User: Here are an antibody Fv and its target, a DUF4286 family protein from Chloroflexota. How does the starting design sit?

Target: MAKYYYFAFSDCNDLDREEEYNDWYANTHIPDMLETPGMIRATRWESADSEDKTVRKYLALYEFETDDLEDFNQKVAVVGKSTMDRGRFSDLPIFDPGNVPRIYKQIMPAKEADTDKQKEWLERM

Starting design: VH: EVQLVESGGGLVQPGGSLRLSCAASEFTFSDNTMSWVRQAPGKGLEWVSVIYNSGDTYYADSVKGRFTISRDSSKNTLYLQMNSLRAEDTAVYYCARGLNGFGLEYWGQGTLVTVSS VL: DIQMTQPPSPLFASVGDRVTITCRASQSFFIVVAWYQQKPGKAPKLLIYKNSDLQSGVPSRFSGSGSETEFTLTISSLQPDDFATYYCQQTYVVPWTFGQGTKVEIK

Predicted complex (target, then binder):
Amino acid sequence: MAKYYYFAFSDCNDLDREEEYNDWYANTHIPDMLETPGMIRATRWESADSEDKTVRKYLALYEFETDDLEDFNQKVAVVGKSTMDRGRFSDLPIFDPGNVPRIYKQIMPAKEADTDKQKEWLERM
Amino acid sequence: EVQLVESGGGLVQPGGSLRLSCAASEFTFSDNTMSWVRQAPGKGLEWVSVIYNSGDTYYADSVKGRFTISRDSSKNTLYLQMNSLRAEDTAVYYCARGLNGFGLEYWGQGTLVTVSS
Amino acid sequence: DIQMTQPPSPLFASVGDRVTITCRASQSFFIVVAWYQQKPGKAPKLLIYKNSDLQSGVPSRFSGSGSETEFTLTISSLQPDDFATYYCQQTYVVPWTFGQGTKVEIK
């Protein structure tokens, strides 16, 4: 069983409906996709550089586990179809045009920061 | 009622330029997704370009770098600037409007562009 | 880019027939399909969007279905007004792409 991140970059295609888009993504789309077997958690992020048009404004980051990536992708497709059939898809997202899955396999465990060292730096500053 | 009327088509030589316009009917013109779609004589539909409410634009690979989609919201008008025209660009050009982002609900009648020596 | 493939034209049928037109996508994810009808000299007309939703004013004999890579337009009982060319389009991921079209002709 290996752990992965899925990076889903997007923009909203209608600036007058951006609050609706973010609400839909957080409260409808992400919860629906998290029903996919193997999903662990997801978060949403906004670009800190709003002036750079070479990057998407938004990121949905999904964490998942699987021993068969192709099987996992098939399950995602099944869940995606269900959300479409139930009318739960939005017309607002622009996803990355390349649409190559941006999936990264974890190759090291999480390392925690040394908060005592951070404290020492702040005292010297 | 939404009505779309294309204009600016005509005969142009290879390497030339042409600007198409698409006028929307007078009502509160909202910032909707607008697209150009073309159809060569006797051929199928080919998507050309889209402009979203956000102002983001995208193009088919066959026209990228040569065509520019734009919109003047004050005039409820969509434009397609076509440069470096080729014989392959000969087609009827439709403007179309997507209200829900899942399809092109309103279409104009089309304007013919002929690129020939 | 996502390619949309339709079966070869023409498709011959008689009034009253059940007609099914298939559209295949080159990938299985992020596929949202619209179907259009076009008659000679006219602009296309939207029939189906979001894979299966019927556009307002379109007769109920038209239906859409499908998932992953295979999508279908079905005409349950072909009428004289239904002899036309039908296009599928994926509309969710730019660049948007159309199928080649399927012409339905009198048998």

Advisor: All structures and binding outcomes here are computed predictions, not assay measurements. Numbering is sequential along each chain; residues marked VH or VL are the antibody's, and all others are the target's.

CDR-H2 lies along the target's Asn13 loop, where VH Asn53 and VH Ser54 form backbone hydrogen bonds, while VH Tyr52, VH Asp56 and VH Tyr58 cover Ile94. VH Asp31 and VH Asp56 sit near like charges, Asp16 and Asp11. CDR-L1 meets the helix bearing Val76 and Met84, and VH Phe102 and VL Tyr92 share Phe89.

User: If the VL S28Y variant is made, does it lose grip on the target?

Advisor: No, its predicted grip stays about the same. In CDR-L1, VL Ser28 only grazes Ala77, and tyrosine merely brushes that residue and Asn73. The ring probably buries too little surface to matter, so serine stays.

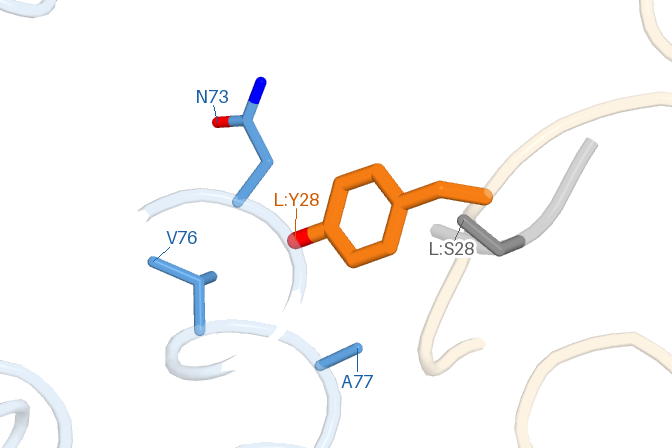
VL S28Y beside target Asn73, Val76 and Ala77, with the old side chain gray, the new one orange and target residues blue. Only one of the repeated predictions is pictured each time, with dashes for its possible hydrogen bonds; the description keeps to bonds found in a majority of the models.

User: Should VH D31Y go into the affinity-maturation round?

Advisor: No; it is predicted to undermine binding. Tyrosine removes the negative charge that CDR-H1 holds near Asp16, but hardly reaches that residue. Elsewhere, VL Tyr92 gains contact with Ser90. These contacts don't explain the decline.

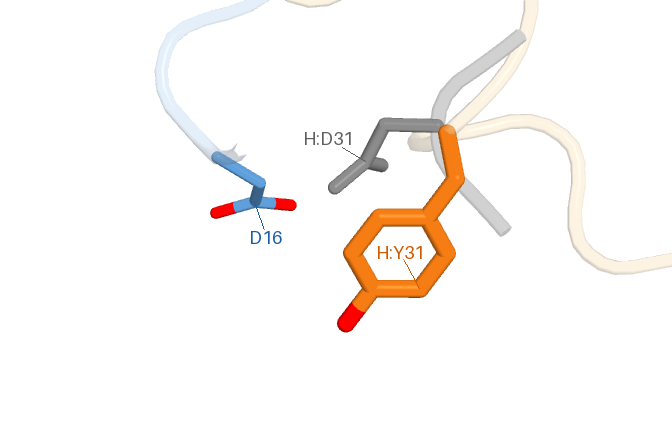
VH D31Y with target Asp16.

User: Say whether VH S54Q with VL F30I/Y92F raises binding.

Advisor: It doesn't; it lowers predicted binding. The original residues all touch the target: VH Ser54 at Asn13 and Leu15, VL Phe30 at Phe95, and VL Tyr92 at Phe89, Ser90, Pro93 and Phe95. The variant cannot be placed reliably, so its contacts are unknown and no single mutation can be blamed.

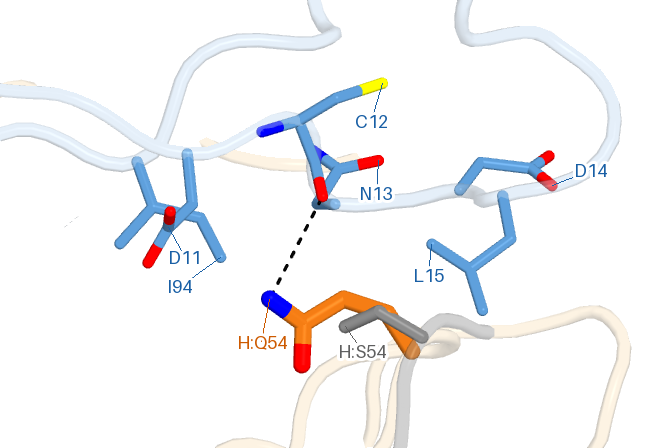
VH S54Q with target Asn13, Asp14, Leu15 and Ile94.

User: If VH S54N and VL V32I/Y92F are the only differences from the best design so far, does binding remain the same?

Advisor: No, it is expected to decrease. VH Asn54 keeps serine's contacts and adds a hydrogen bond to the Cys12 backbone, and VH Asn100 gains bonds to Asn13 and Asp91. However, VL Ile32 loses valine's contact with Met84, and VH Asp56 leaves Ile94. VL Phe92 keeps the ring contacts but, lacking a hydroxyl, drops the bond to the Ser90 backbone. The losses may outweigh the gains, though the mutations' effects can't be separated.

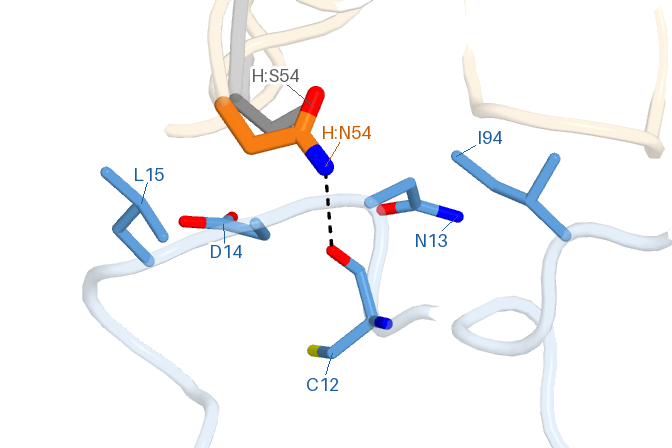
VH S54N with target Cys12, Asn13 and Leu15.

User: Would VH N53Y loosen the antibody's hold?

Advisor: Yes, the modelled hold loosens. VH Asn53 hydrogen-bonds to Asp14 and the Leu15 backbone. Tyrosine gives up both, instead lying against Asp14 and Asp16 and bonding to the latter, while the backbone link to Asn13 survives. A bulky ring may suit this polar loop poorly, even with new light-chain contacts at Tyr6 and Ile94.

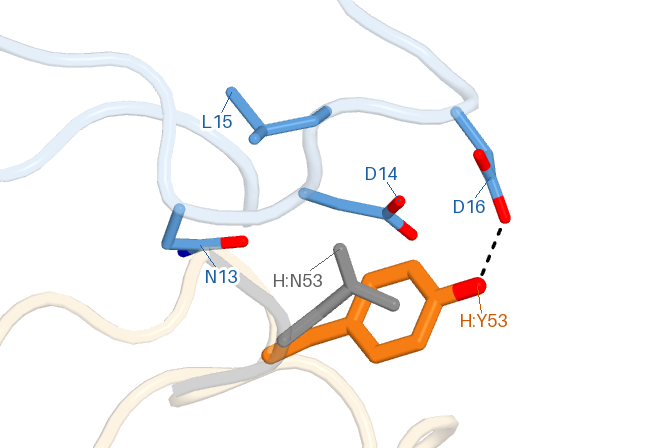
VH N53Y with target Asn13, Asp14, Leu15 and Asp16.

User: Does VH D31E belong in the maturation round?

Advisor: It's optional; predicted binding seems unaffected. Glutamate keeps the charge on a longer side chain, which no longer sits by Asp16 and finds no lasting partner. Together with the tyrosine result, this suggests that the like-charge pairing costs little. Aspartate stays.

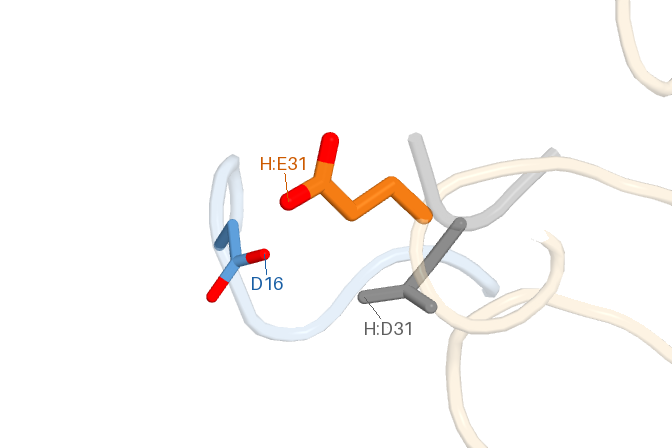
VH D31E with target Asp16.

User: Tell me whether VH S54D raises binding.

Advisor: It doesn't; it lowers predicted binding sharply, leaving no trustworthy pose. VH Ser54 is small and neutral, tucked against Asn13 and Leu15. Aspartate would bring a negative charge toward a stretch containing Asp11, Asp14 and Asp16, so repulsion is a plausible cause.

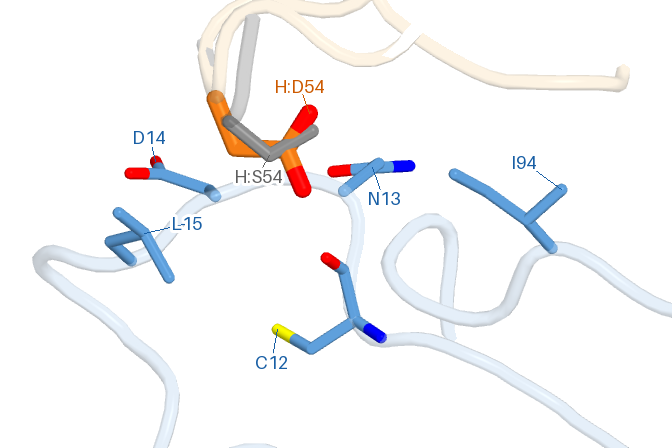
VH S54D with target Asn13, Asp14 and Leu15.

User: With VH Y52A as the only difference, does binding remain the same?

Advisor: No, it is predicted to increase, making this the best design so far. Tyrosine touches Asn13 and Ile94, whereas alanine touches only Asn13, and the antibody shifts. VH Tyr58 now hydrogen-bonds to Asp11, VH Leu99 meets Asp91, and VH Asn100 bonds to the Pro93 backbone, although VH Asn53 loses its bond to Leu15. Removing the ring seems to let the neighboring residues settle more favorably.

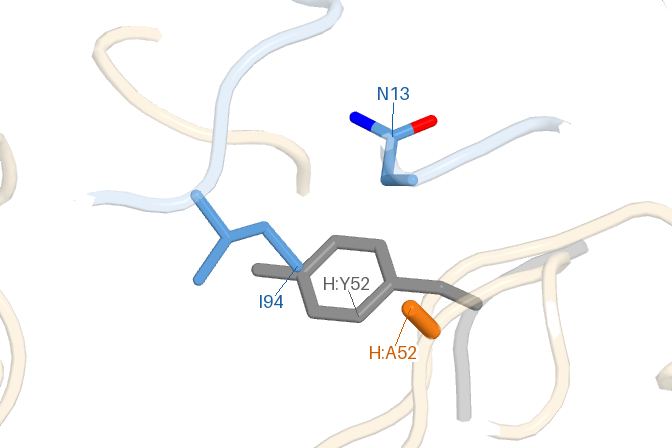
VH Y52A with target Asn13 and Ile94.

User: If VH N53G/D56K and VL V94L are added, does the antibody lose grip?

Advisor: No, its computed grip tightens, and all three mutations carry forward. Where VH Asp56 faces Asp11 with a like charge, lysine forms a salt bridge. It also lies along Lys53, Thr54 and Val55 and bonds to the Thr54 backbone. VH Gly53 gives up Asp14 but retains the backbone bond to Asn13. In CDR-L3, VL Leu94 keeps valine's contact with Asp96 and backbone bond to Phe95, and also reaches Ile94. The charge reversal is an appealing explanation, but the gain belongs to the set.

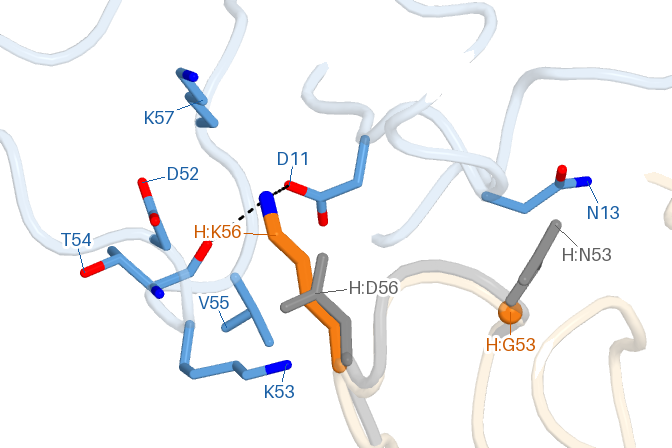
VH N53G/D56K with target Asp11, Asn13, Lys53, Thr54 and Val55.

User: Should VH K56L with VL F29L/L94I go into the round?

Advisor: No; the combination is predicted to undermine binding severely, and the pose moves. VH Leu56 cannot form the Asp11 salt bridge and ends up against Val100. VL Leu29 loses phenylalanine's contacts with Tyr6 and Val76. VL Ile94 only skims Pro97 and Gly98, without the backbone bond to Phe95. Several likely anchors go at once, so their individual worth is unclear.

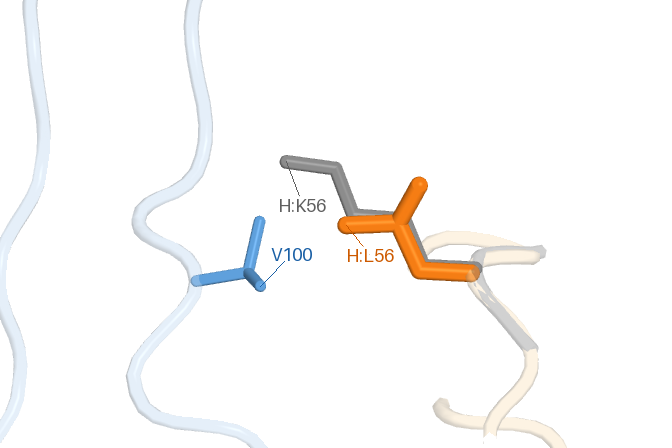
VH K56L with target Val100, the old binder laid onto the new pose.

User: Say whether VL N51D raises binding.

Advisor: It does in the prediction, and this becomes the best design so far. In CDR-L2, VL Asn51 rests against Met84. Aspartate, nearly the same shape, preserves that contact and adds a salt bridge to Lys81 on the same helix. VL Phe30 gains Ala77, while framework VL Ser67 leaves Lys81. The added charge pairing probably drives the improvement.

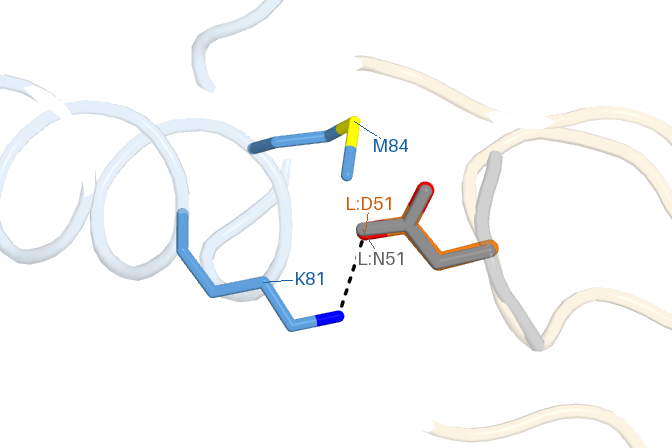
VL N51D with target Lys81 and Met84.

User: If VH A52H is the only change from that design, is binding the same?

Advisor: No, it is expected to fall steeply. Histidine keeps alanine's contact with Asn13 and reaches Ile94, as the original tyrosine does, but VH Lys56 loses its hold on Thr54. Both rings fare worse than alanine, suggesting that bulk here keeps the rest of CDR-H2 from seating well.

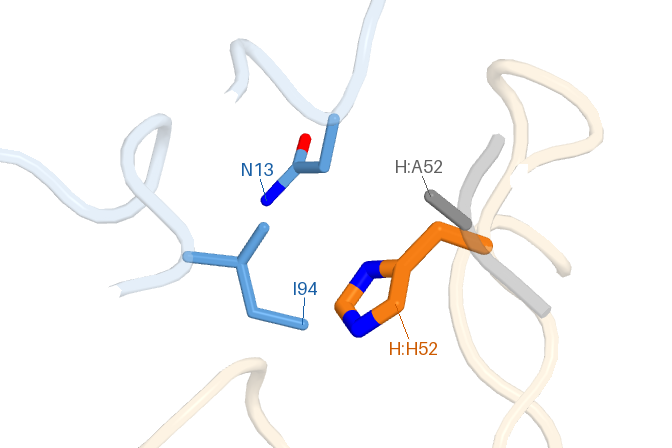
VH A52H with target Asn13 and Ile94.

User: Would the VL L94R variant lose grip?

Advisor: Yes, its predicted grip loosens greatly, and no dependable pose emerges. VL Leu94 fits against Ile94 and Asp96 while its backbone pairs with Phe95. Arginine might look like a partner for Asp96, but its long, charged side chain may be hard to accommodate beside that strand.

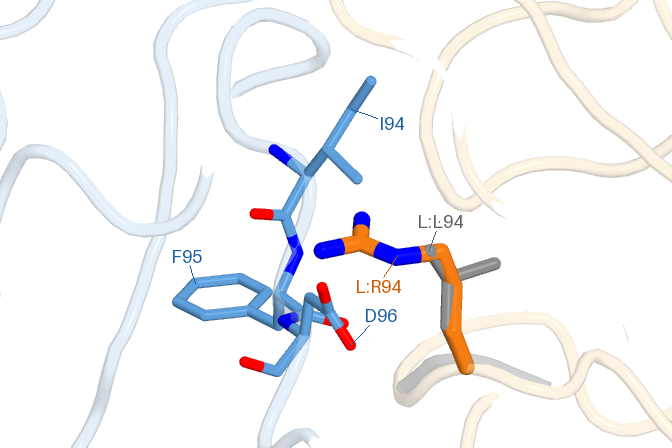
VL L94R with target Ile94, Phe95 and Asp96, the variant laid onto the earlier design's pose.

User: Is VL F30H worth including in the round?

Advisor: It's optional; modelled binding seems unaffected. VL Phe30 now spans Ala77, Gly80, Lys81, Met84 and Phe89, while the smaller, more polar histidine retains only Gly80. New contacts may compensate, from VH Asn100 to Ser90 and Asp91 and from VL Ser28 to Gln74. Phenylalanine stays.

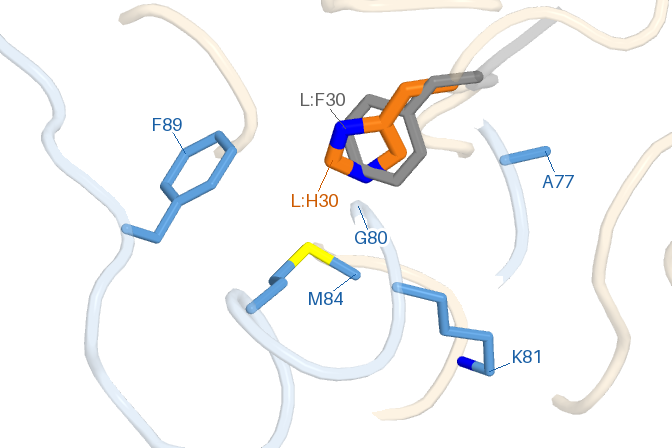
VL F30H with target Ala77, Gly80, Lys81, Met84 and Phe89.

User: Does VH S54K/K56F with VL Y92F raise binding?

Advisor: It doesn't; predicted binding drops heavily, and the variant's placement is too uncertain to read contacts from. Phenylalanine cannot replace the salt bridge from VH Lys56 to Asp11, lysine may crowd VH Ser54's spot by Leu15, and VL Tyr92 loses its hydroxyl beside Phe89 and Phe95. Any of these could contribute.

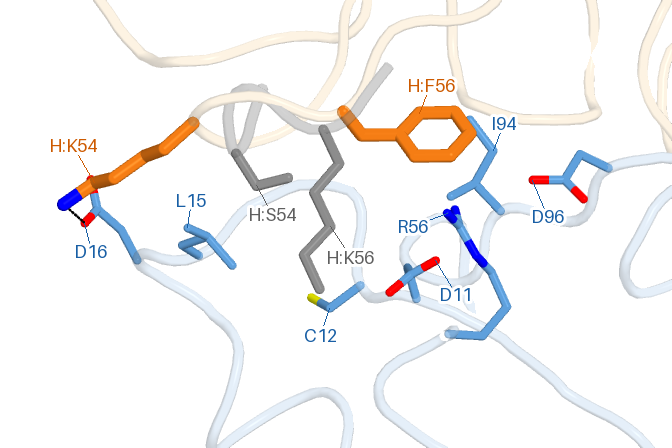
VH S54K/K56F with target Asp11, Cys12, Leu15 and Asp16.

User: Which design comes out best overall?

Advisor: The one carrying VH Y52A/N53G/D56K and VL N51D/V94L. It is predicted to bind far better than the start, with a confidently modelled interface.

Final design: VH: EVQLVESGGGLVQPGGSLRLSCAASEFTFSDNTMSWVRQAPGKGLEWVSVIAGSGKTYYADSVKGRFTISRDSSKNTLYLQMNSLRAEDTAVYYCARGLNGFGLEYWGQGTLVTVSS VL: DIQMTQPPSPLFASVGDRVTITCRASQSFFIVVAWYQQKPGKAPKLLIYKDSDLQSGVPSRFSGSGSETEFTLTISSLQPDDFATYYCQQTYVLPWTFGQGTKVEIK

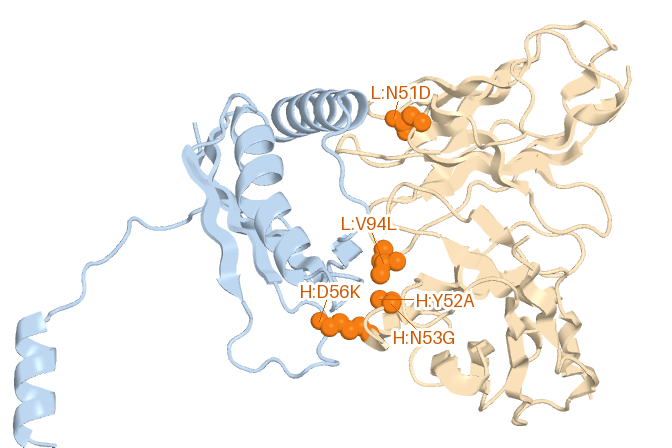
The final complex, target pale blue and binder pale orange, with side chains that differ from the start as orange spheres.

User: What does this target want from a binder?

Advisor: The predictions favor a compact CDR-H2 against Asn13, with alanine at VH 52 and backbone bonds from VH Gly53 and VH Ser54. They favor opposite charges on either side of the site: VH Lys56 for Asp11 and VL Asp51 for Lys81. VL Leu94 supplies a nonpolar side chain and backbone pairing along the Ile94 to Asp96 strand. The support for VH Gly53, VH Lys56 and VL Leu94 comes from their joint introduction.

Aromatic residues fill out the interface, with VH Tyr58 on Ile94, VL Phe29 on Tyr6 and Val76, and VH Phe102 and VL Tyr92 on Phe89. VL 30 tolerates histidine, VL 28 tyrosine and VH 31 glutamate, without predicted benefit.

The predictions argue against rings at VH 52, tyrosine at VH 31 or VH 53, aspartate at VH 54 and arginine at VL 94. Every variant replacing VH Ser54, VH Lys56 or VL Tyr92 also fares worse, though mostly alongside other mutations, so keeping them is the cautious choice.